Scientist: The target is a mycofactocin system transcriptional regulator from Actinomycetes: MRSGVGAAGPRRSGRRPVTSRVEIEHIALDLFTRRGFDSTTVDDIAAAAGIGRRTVFRYYASKNDIPWGAFDEQLDRMRATFAALPPDVPVMHGVRAAVLDFNEVHPDEQPWHRSRLRLILGTPALQAHSTLRYAAWRRVVADYVASRLGVSPDDLVPQTVGHASLGVALAAYERWLGHDDGELRDLLDTVFRSLERGLTGPLGEEPRPDAEAHRPGS

The starting 64-residue minibinder is: SRDEADDAYDAQDRRMSPELLAKYIEVKAELRRLRRARYALGDAVMSGDPERAQELRDYLARSQ

In silico complex, binder last:
């Protein structure tokens, strides 16, 4: 017969304190989704988690930071991914590989990831907060491109690749959130393959001089 | 598989010699292994398996 006691005494069945960043994030994401981002306070999150307000602030400097989760750690991993790539791989193959890896999430996190992105892209307060995060992401890409080309990251080409990469990634996210007909990875793969081709594939036809202005899909 | 389709796509690029392609595929496979190890580390921490968690931390540290 097994004894269930340890030095600190047994914990009650099915219960443990909410003490992890991810658990706090999930509680907050659930509240933001059900009650609205602006209507949810840090005190509400603390109460729902059964912890003090100070404990929430130990993990997150502000309410606006919570949907971003471990974004800085993910950026560090993306830098490490770029550093691991063979130095003579074509640059955009490397960018595509790193971006696809950056966007992989644990299977248990898939529903939370969708909630996270829906909040970030659809909440006005979070869109304004996103500017610094997007700039940091573009810098990681620009640093890689600049390293591969032997130029400054502030030069036009690394900056162009950084901005274009963010642009196509956001397009894939918006499509994914607005439609039920694709997986995020497949959408990202599609847009980065198109970007790699330098927009010469489907857009390579010369417009006629008497050009009919025609919007795609109309 | 997706990994096979991805590798086939990269293989179409004539700028990649067979030697470069093989090295690139191996790097991508290692990145996938590291990602799976990070997921397993999170799982071991959450399930209270400190010996498994330490094994995975050591593996990840050696891979940096």
């Amino acid at each position: 017969m097994r004894s269930g006691v340890g030095a600190a005494g047994p914990r009650r069945s099915g219960r443990r304190p909410v003490t992890s960043r991810v658990e706090i994030e999930h509680i907050a994401l659930d509240l933001f989704t059900r009650r609205g981002f602006d209507s949810t306070t840090v005190d509400d999150i603390a109460a729902a988690a059964g912890i003090g307000r100070r404990t929430v602030f130990r993990y997150y400097a502000s309410k606006n930071d919570i949907p971003w989760g471990a974004f800085d750690e993910q950026l560090d991993r993306m830098r490490a991914t770029f550093a691991a790539l063979p130095p003579d791989v074509p640059v955009m193959h490397g960018v595509r590989a790193a971006v696809l890896d950056f966007n992989e999430v644990h299977p248990d996190e898939q529903p939370w990831h969708r909630s996270r992105l829906r909040l970030i892209l659809g909440t006005p307060a979070l869109q304004a907060h996103s500017t610094l995060r997007y700039a940091a992401w573009r810098r990681v890409v620009a640093d890689y491109v600049a390293s591969r080309l032997g130029v400054s990251p502030d030069d036009l080409v690394p900056q162009t690749v950084g901005h274009a990469s963010l642009g196509v990634a956001l397009a894939a996210y918006e499509r994914w959130l607005g439609h039920d007909d694709g997986e995020l990875r497949d959408l990202l793969d599609t847009v980065f393959r198109s970007l790699e081709r330098g927009l010469t594939g489907p857009l390579g036809e010369e417009p006629r001089p008497d050009a009919e202005a025609h919007r795609p899909g109309s | 598989s997706r990994d096979e389709a991805d590798d086939a796509y990269d293989a179409q690029d004539r700028r990649m010699s067979p030697e470069l392609l093989a090295k690139y595929i191996e790097v991508k496979a290692e990145l996938r292994r590291l990602r799976r190890a990070r997921y397993a580390l999170g799982d071991a921490v959450m399930s209270g398996d400190p010996e498994r968690a330490q094994e995975l931390r050591d593996y990840l540290a050696r891979s940096q």

Where do they meet?

Colleague: The binder's first helix lies by target His93, Arg96 and Arg185. Its second runs from a largely nonpolar target patch, Ala84 to Pro90, to the target's His106 loop. All structures here are modelled, so every effect on binding is a prediction, not a measurement.

Scientist: With that binder as the baseline, should p.Leu31Tyr + p.Asp43Leu go into affinity maturation?

Colleague: No; it is predicted to undermine binding badly. Binder Leu31 rests against target Thr81, and binder Asp43 hydrogen-bonds to target His106. Tyrosine may crowd the first spot, and leucine cannot make that bond, but the design has no reliable pose to check.

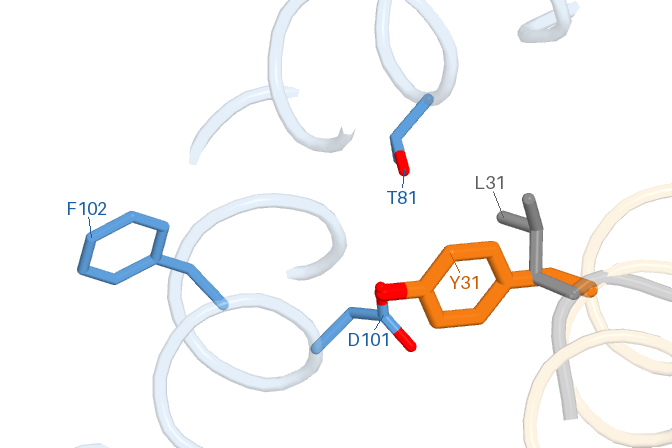
Swap p.Leu31Tyr on the baseline pose, with the old side chain gray, the new orange, and target Thr81, Asp101 and Phe102 blue. Each close-up shows one of several predicted models, with close polar atoms joined by dashes; the text counts only contacts that most of the models share.

Scientist: Does p.Arg2Asn + p.Lys23Ile push affinity up or down?

Colleague: Sharply down, by prediction, leaving the binder's placement uncertain. Binder Arg2 forms salt bridges with target Glu183 and Asp186, which neutral asparagine cannot replace. Binder Lys23 leans on target Pro86, where branched isoleucine may fit less well.

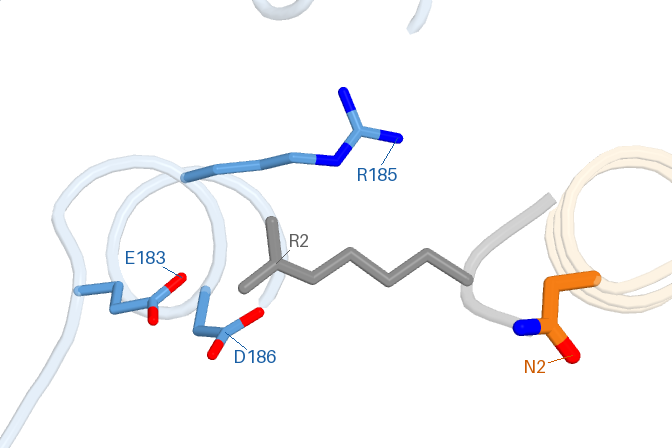
Swap p.Arg2Asn on the baseline pose, near target Glu183, Arg185 and Asp186.

Scientist: Would p.Arg14Pro + p.Tyr24Phe + p.Gly42Tyr hurt how the binder sticks?

Colleague: No, it is predicted to help, and this becomes the baseline. Binder Phe24 loses tyrosine's hydrogen bond to the target His93 backbone, but stays against target Leu85, Pro86, Val89 and His93 and adds Ala97, surroundings that suit a nonpolar ring. Where glycine had no lasting contact, binder Tyr42 meets target His106 and hydrogen-bonds to target Glu109. Binder position 14 makes no stable contact either way. Elsewhere, binder Arg35 shifts its salt bridge from target Asp101 to Glu104. No single swap can take the credit.

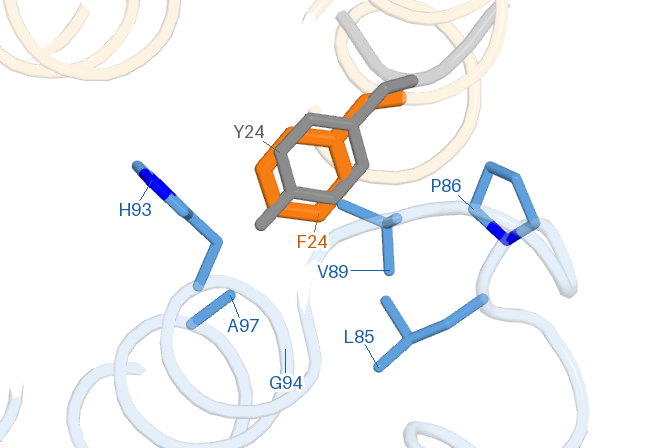
Swap p.Tyr24Phe among target Leu85, Pro86, Val89, His93 and Ala97.

Scientist: Should p.Arg2Asp + p.Lys23Phe + p.Arg38Asn go forward?

Colleague: No; predicted binding falls steeply, with no dependable pose. Binder Arg2 and Arg38 pair with target Asp186 and Asp101 respectively, and both positive charges disappear. Aspartate may even repel the old partner. Binder Phe23 also brings a bulky ring to the contact with target Pro86.

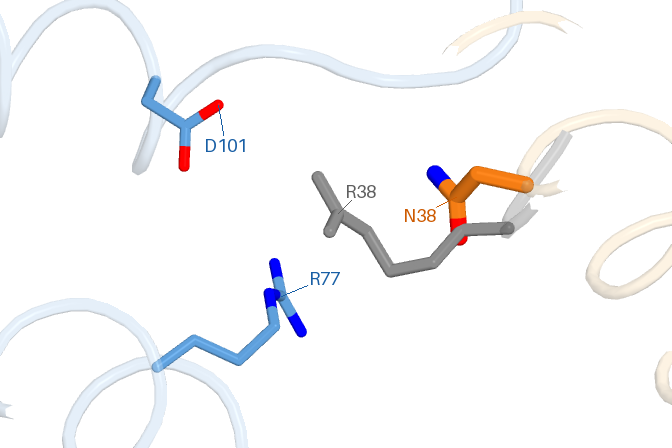
Swap p.Arg38Asn on the baseline pose, near target Arg77 and Asp101.

Scientist: Which way does p.Arg2Pro + p.Tyr39Asn move affinity?

Colleague: Far down, in the prediction. Proline cannot keep binder Arg2's salt bridge. Binder Tyr39 lies along target Val105, His106 and Pro107, hydrogen-bonding to target Glu104 and the Val105 backbone. Asparagine is probably too short for that, though its contacts are unresolved.

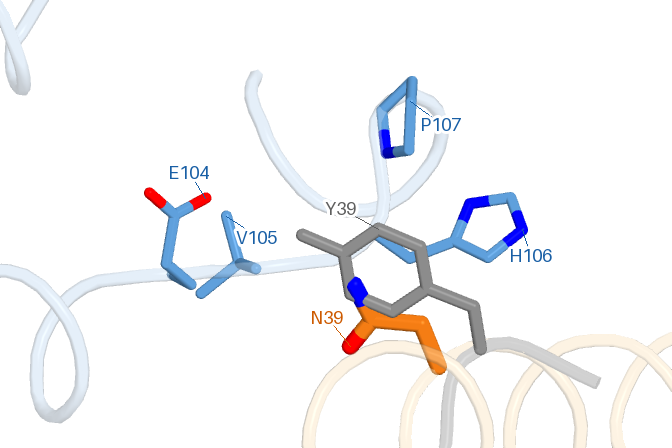
Swap p.Tyr39Asn on the baseline pose, beside target Glu104 through Pro107.

Scientist: Would p.Met16Phe + p.Tyr39Asn hurt binding?

Colleague: Yes, it's predicted to hurt greatly, and no clear pose emerges even with binder Arg2 intact. That casts more suspicion on losing binder Tyr39. However, binder Met16 nestles against target Val89, Pro90 and His93, where a rigid ring could also be at fault.

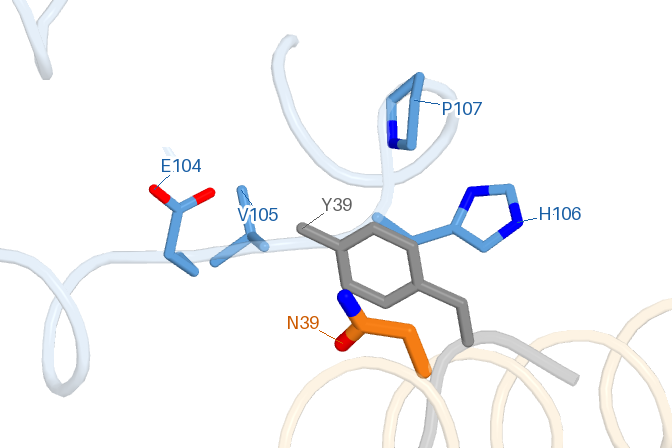
Swap p.Tyr39Asn on the baseline pose, with target Glu104, Val105, His106 and Pro107.

Scientist: Does p.Met16Trp + p.Lys23Trp + p.Val27Ile belong in affinity maturation?

Colleague: No; expect much weaker binding. The tryptophans keep their predecessors' partners: target Val89, Pro90 and His93 for the first, target Pro86 for the second. But binder Ile27 only grazes target Ala84 and Pro86, where valine sat snugly, and binder Phe24 loses target Pro86. The added bulk may prop the helix away.

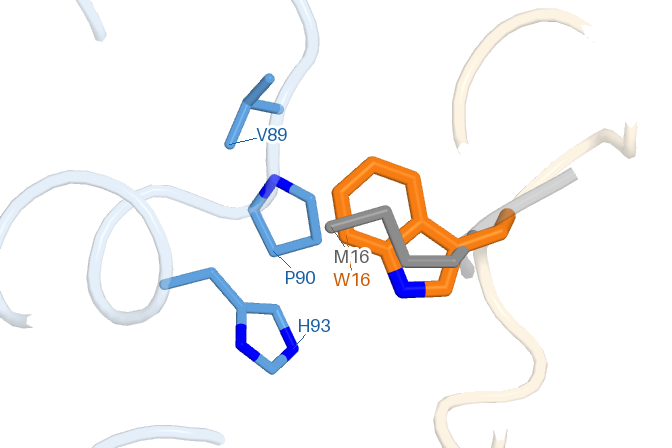
Swap p.Met16Trp beside target Val89, Pro90 and His93.

Scientist: What's your view of p.Tyr9Phe + p.Gly48Ser: affinity up or down?

Colleague: Predicted to go well down, without a trustworthy pose. Binder Tyr9 lies against target His93, Arg96 and Arg193, and phenylalanine lacks its hydroxyl for bonding to target Glu196. Binder Gly48 only brushes target Arg16, but its loop may need glycine's backbone freedom.

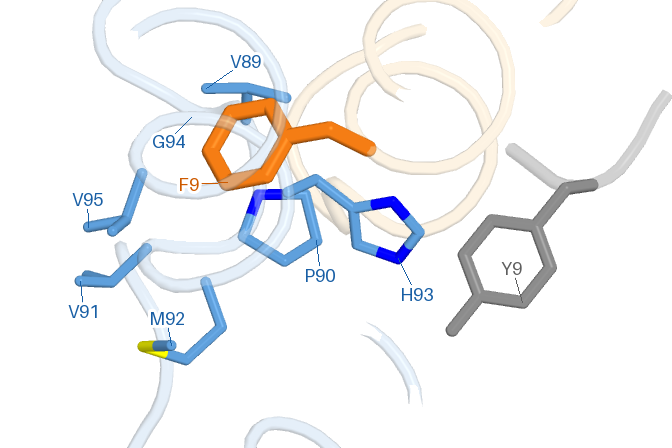
Swap p.Tyr9Phe on the baseline pose, with target Val89 through Val95.

Scientist: Would p.Asp10His + p.Arg15Met + p.Arg35Pro loosen the binder's hold?

Colleague: Yes, severely, the prediction says. Binder Asp10, Arg15 and Arg35 form salt bridges with target Arg96, Glu196 and Glu104 respectively. The new arrangement is uncertain, but all three pairings probably go, and proline may kink the second helix.

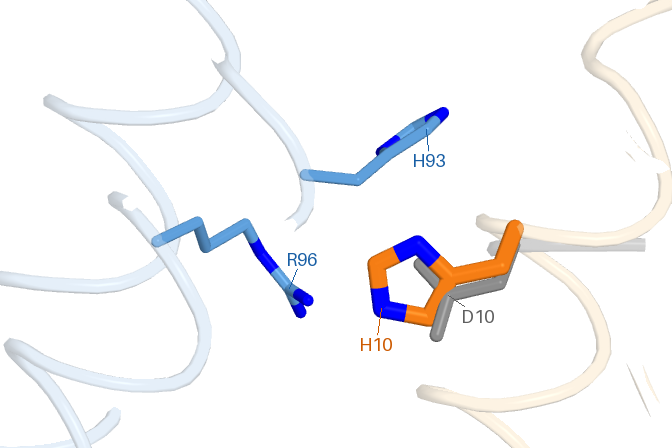
Swap p.Asp10His near target His93 and Arg96.

Scientist: Should p.Tyr9Asp + p.Arg35His be kept?

Colleague: No; computed binding is far poorer. Binder Asp9 gains a salt bridge with target Arg193 but gives up target His93, Arg96 and Glu196. Binder His35 trades the bridge to target Glu104 for a hydrogen bond to target Asp101, and binder Phe24 slips off target Pro86. The new polar contacts apparently cannot repay the losses.

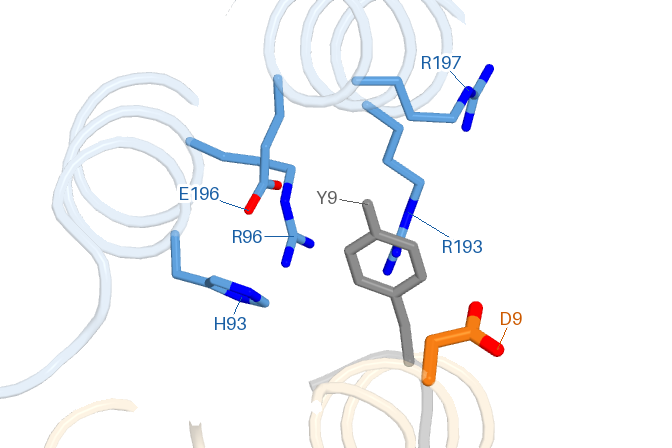
Swap p.Tyr9Asp among target His93, Arg96, Arg193 and Glu196.

Scientist: Does p.Arg15Lys + p.Lys28Val + p.Arg38Glu raise or lower affinity?

Colleague: It is predicted to lower it greatly, with no settled pose. Lysine keeps binder Arg15's charge but may miss target Glu196, while binder Lys28 had only skimmed target Ala97. Binder Glu38 could attract target Arg77 yet repel target Asp101, arginine's former partner.

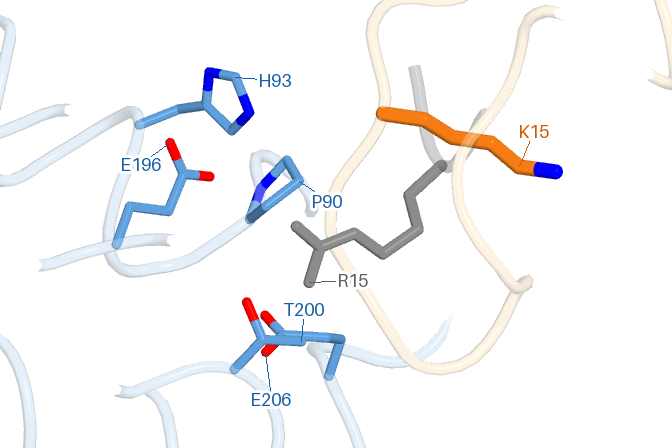
Swap p.Arg15Lys on the baseline pose, near target Pro90, His93 and Glu196.

Scientist: Would p.Leu20Met + p.Lys23Leu hurt?

Colleague: Yes, it's predicted to hurt a lot. Binder Leu20 touches target Pro86, Asp88 and Val89, and binder Lys23 shares that proline. The design adopts a different pose in which neither replacement holds a contact, suggesting this patch needs shape as well as hydrophobicity.

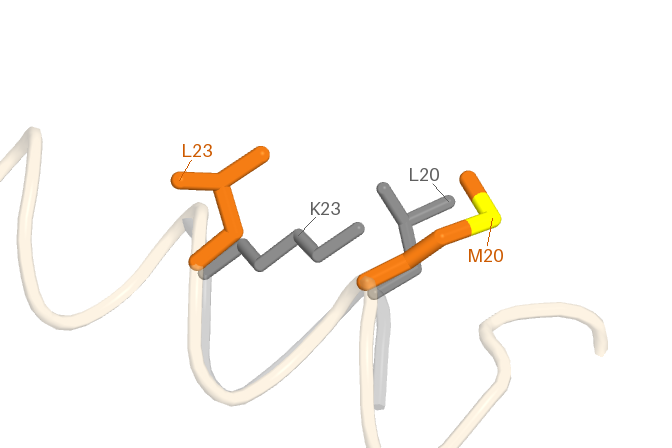
Swaps p.Leu20Met + p.Lys23Leu, with the old binder laid onto the new pose and no target residue close enough to draw.

Scientist: Should p.Phe24Met + p.Gly48Tyr go into the maturation round?

Colleague: No; modelled binding suffers heavily, and the placement is unclear. Flexible methionine may not reproduce binder Phe24's broad fit between target Leu85, Val89 and His93. Tyrosine could also strain the binder loop at Gly48, which scarcely reaches the target.

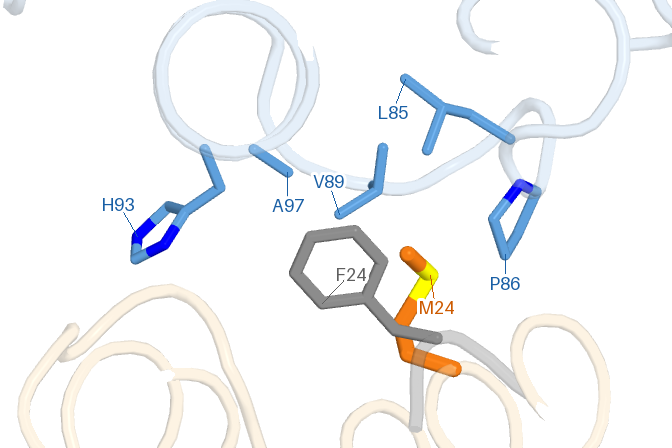
Swap p.Phe24Met on the baseline pose, among target Leu85, Pro86, Val89, His93 and Ala97.

Scientist: Does p.Lys23Arg + p.Tyr42His push affinity up or down?

Colleague: Up, by prediction, making this the baseline. Binder Arg23 rests on target Pro86 as lysine did. Binder His42, like tyrosine, meets target His106 and hydrogen-bonds to target Glu109. Binder Arg35 actually loses its salt bridge to target Glu104, so the contacts don't explain the gain.

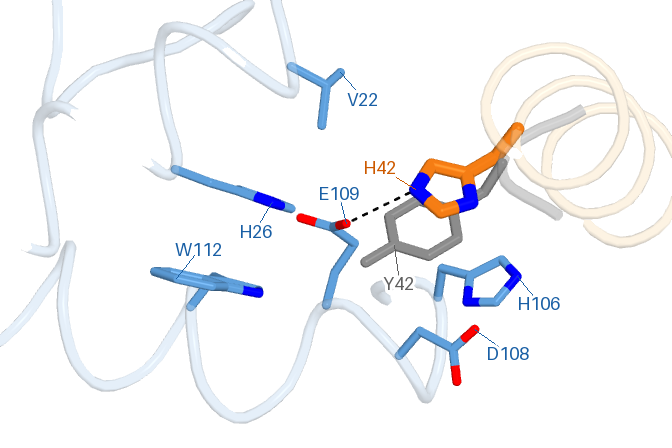
Swap p.Tyr42His near target His106, Asp108, Glu109 and Trp112.

Scientist: Would p.Met16Leu + p.Arg23Val + p.His42Arg hurt how it sticks?

Colleague: Yes, a large loss is predicted, with no convincing pose. Branched side chains may fit poorly where binder Met16 meets target Val89 and Pro90, and where binder Arg23 meets target Pro86. Binder Arg42 could pair with target Glu109, but lacks a ring to set against target His106.

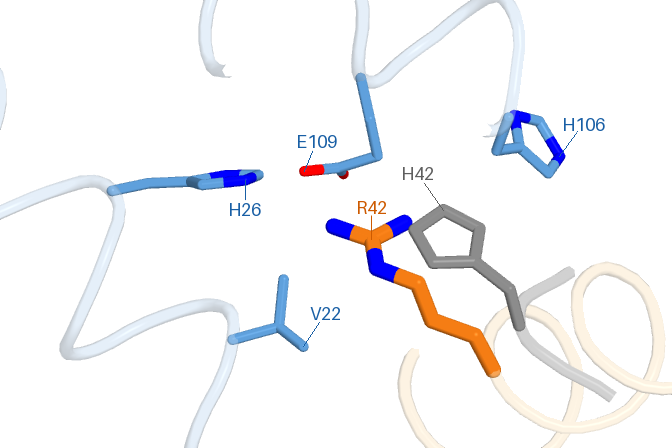
Swap p.His42Arg on the baseline pose, near target Val22, His26, His106 and Glu109.

Scientist: Which design comes out best?

Colleague: The one carrying p.Arg14Pro + p.Lys23Arg + p.Tyr24Phe + p.Gly42His. It is predicted to bind far better than the start, with a confidently modelled interface: SRDEADDAYDAQDPRMSPELLARFIEVKAELRRLRRARYALHDAVMSGDPERAQELRDYLARSQ

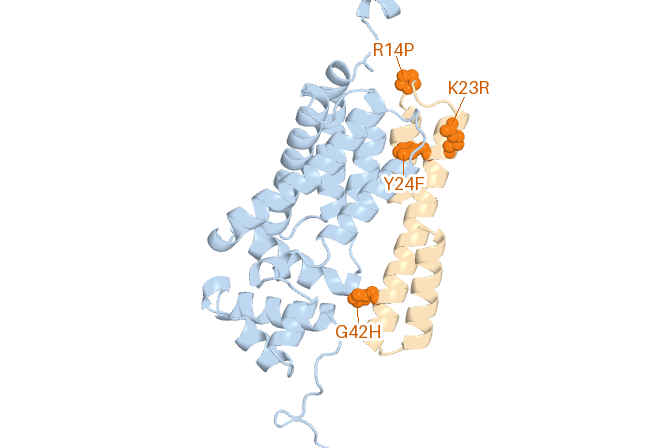
The final complex, with the target pale blue, the binder pale orange and side chains that differ from the start as orange spheres.

Scientist: So what does this target want from a binder?

Colleague: The swaps come in groups, so individual preferences are inferences. The predictions favor binder Met16, Leu20, Phe24 and Val27 fitted closely to the target's Ala84 to Pro90 patch, with a long, positive side chain at binder position 23. Around target His106, they favor hydrogen-bonding rings, binder Tyr39 and His42, alongside binder Asp43. Binder Tyr9 supplies both a ring and a hydroxyl, while binder Arg2, Asp10, Arg15 and Arg35 meet opposite charges. They argue against removing those charges, shrinking either tyrosine, making binder position 23 hydrophobic, crowding the nonpolar patch or putting proline inside the second helix.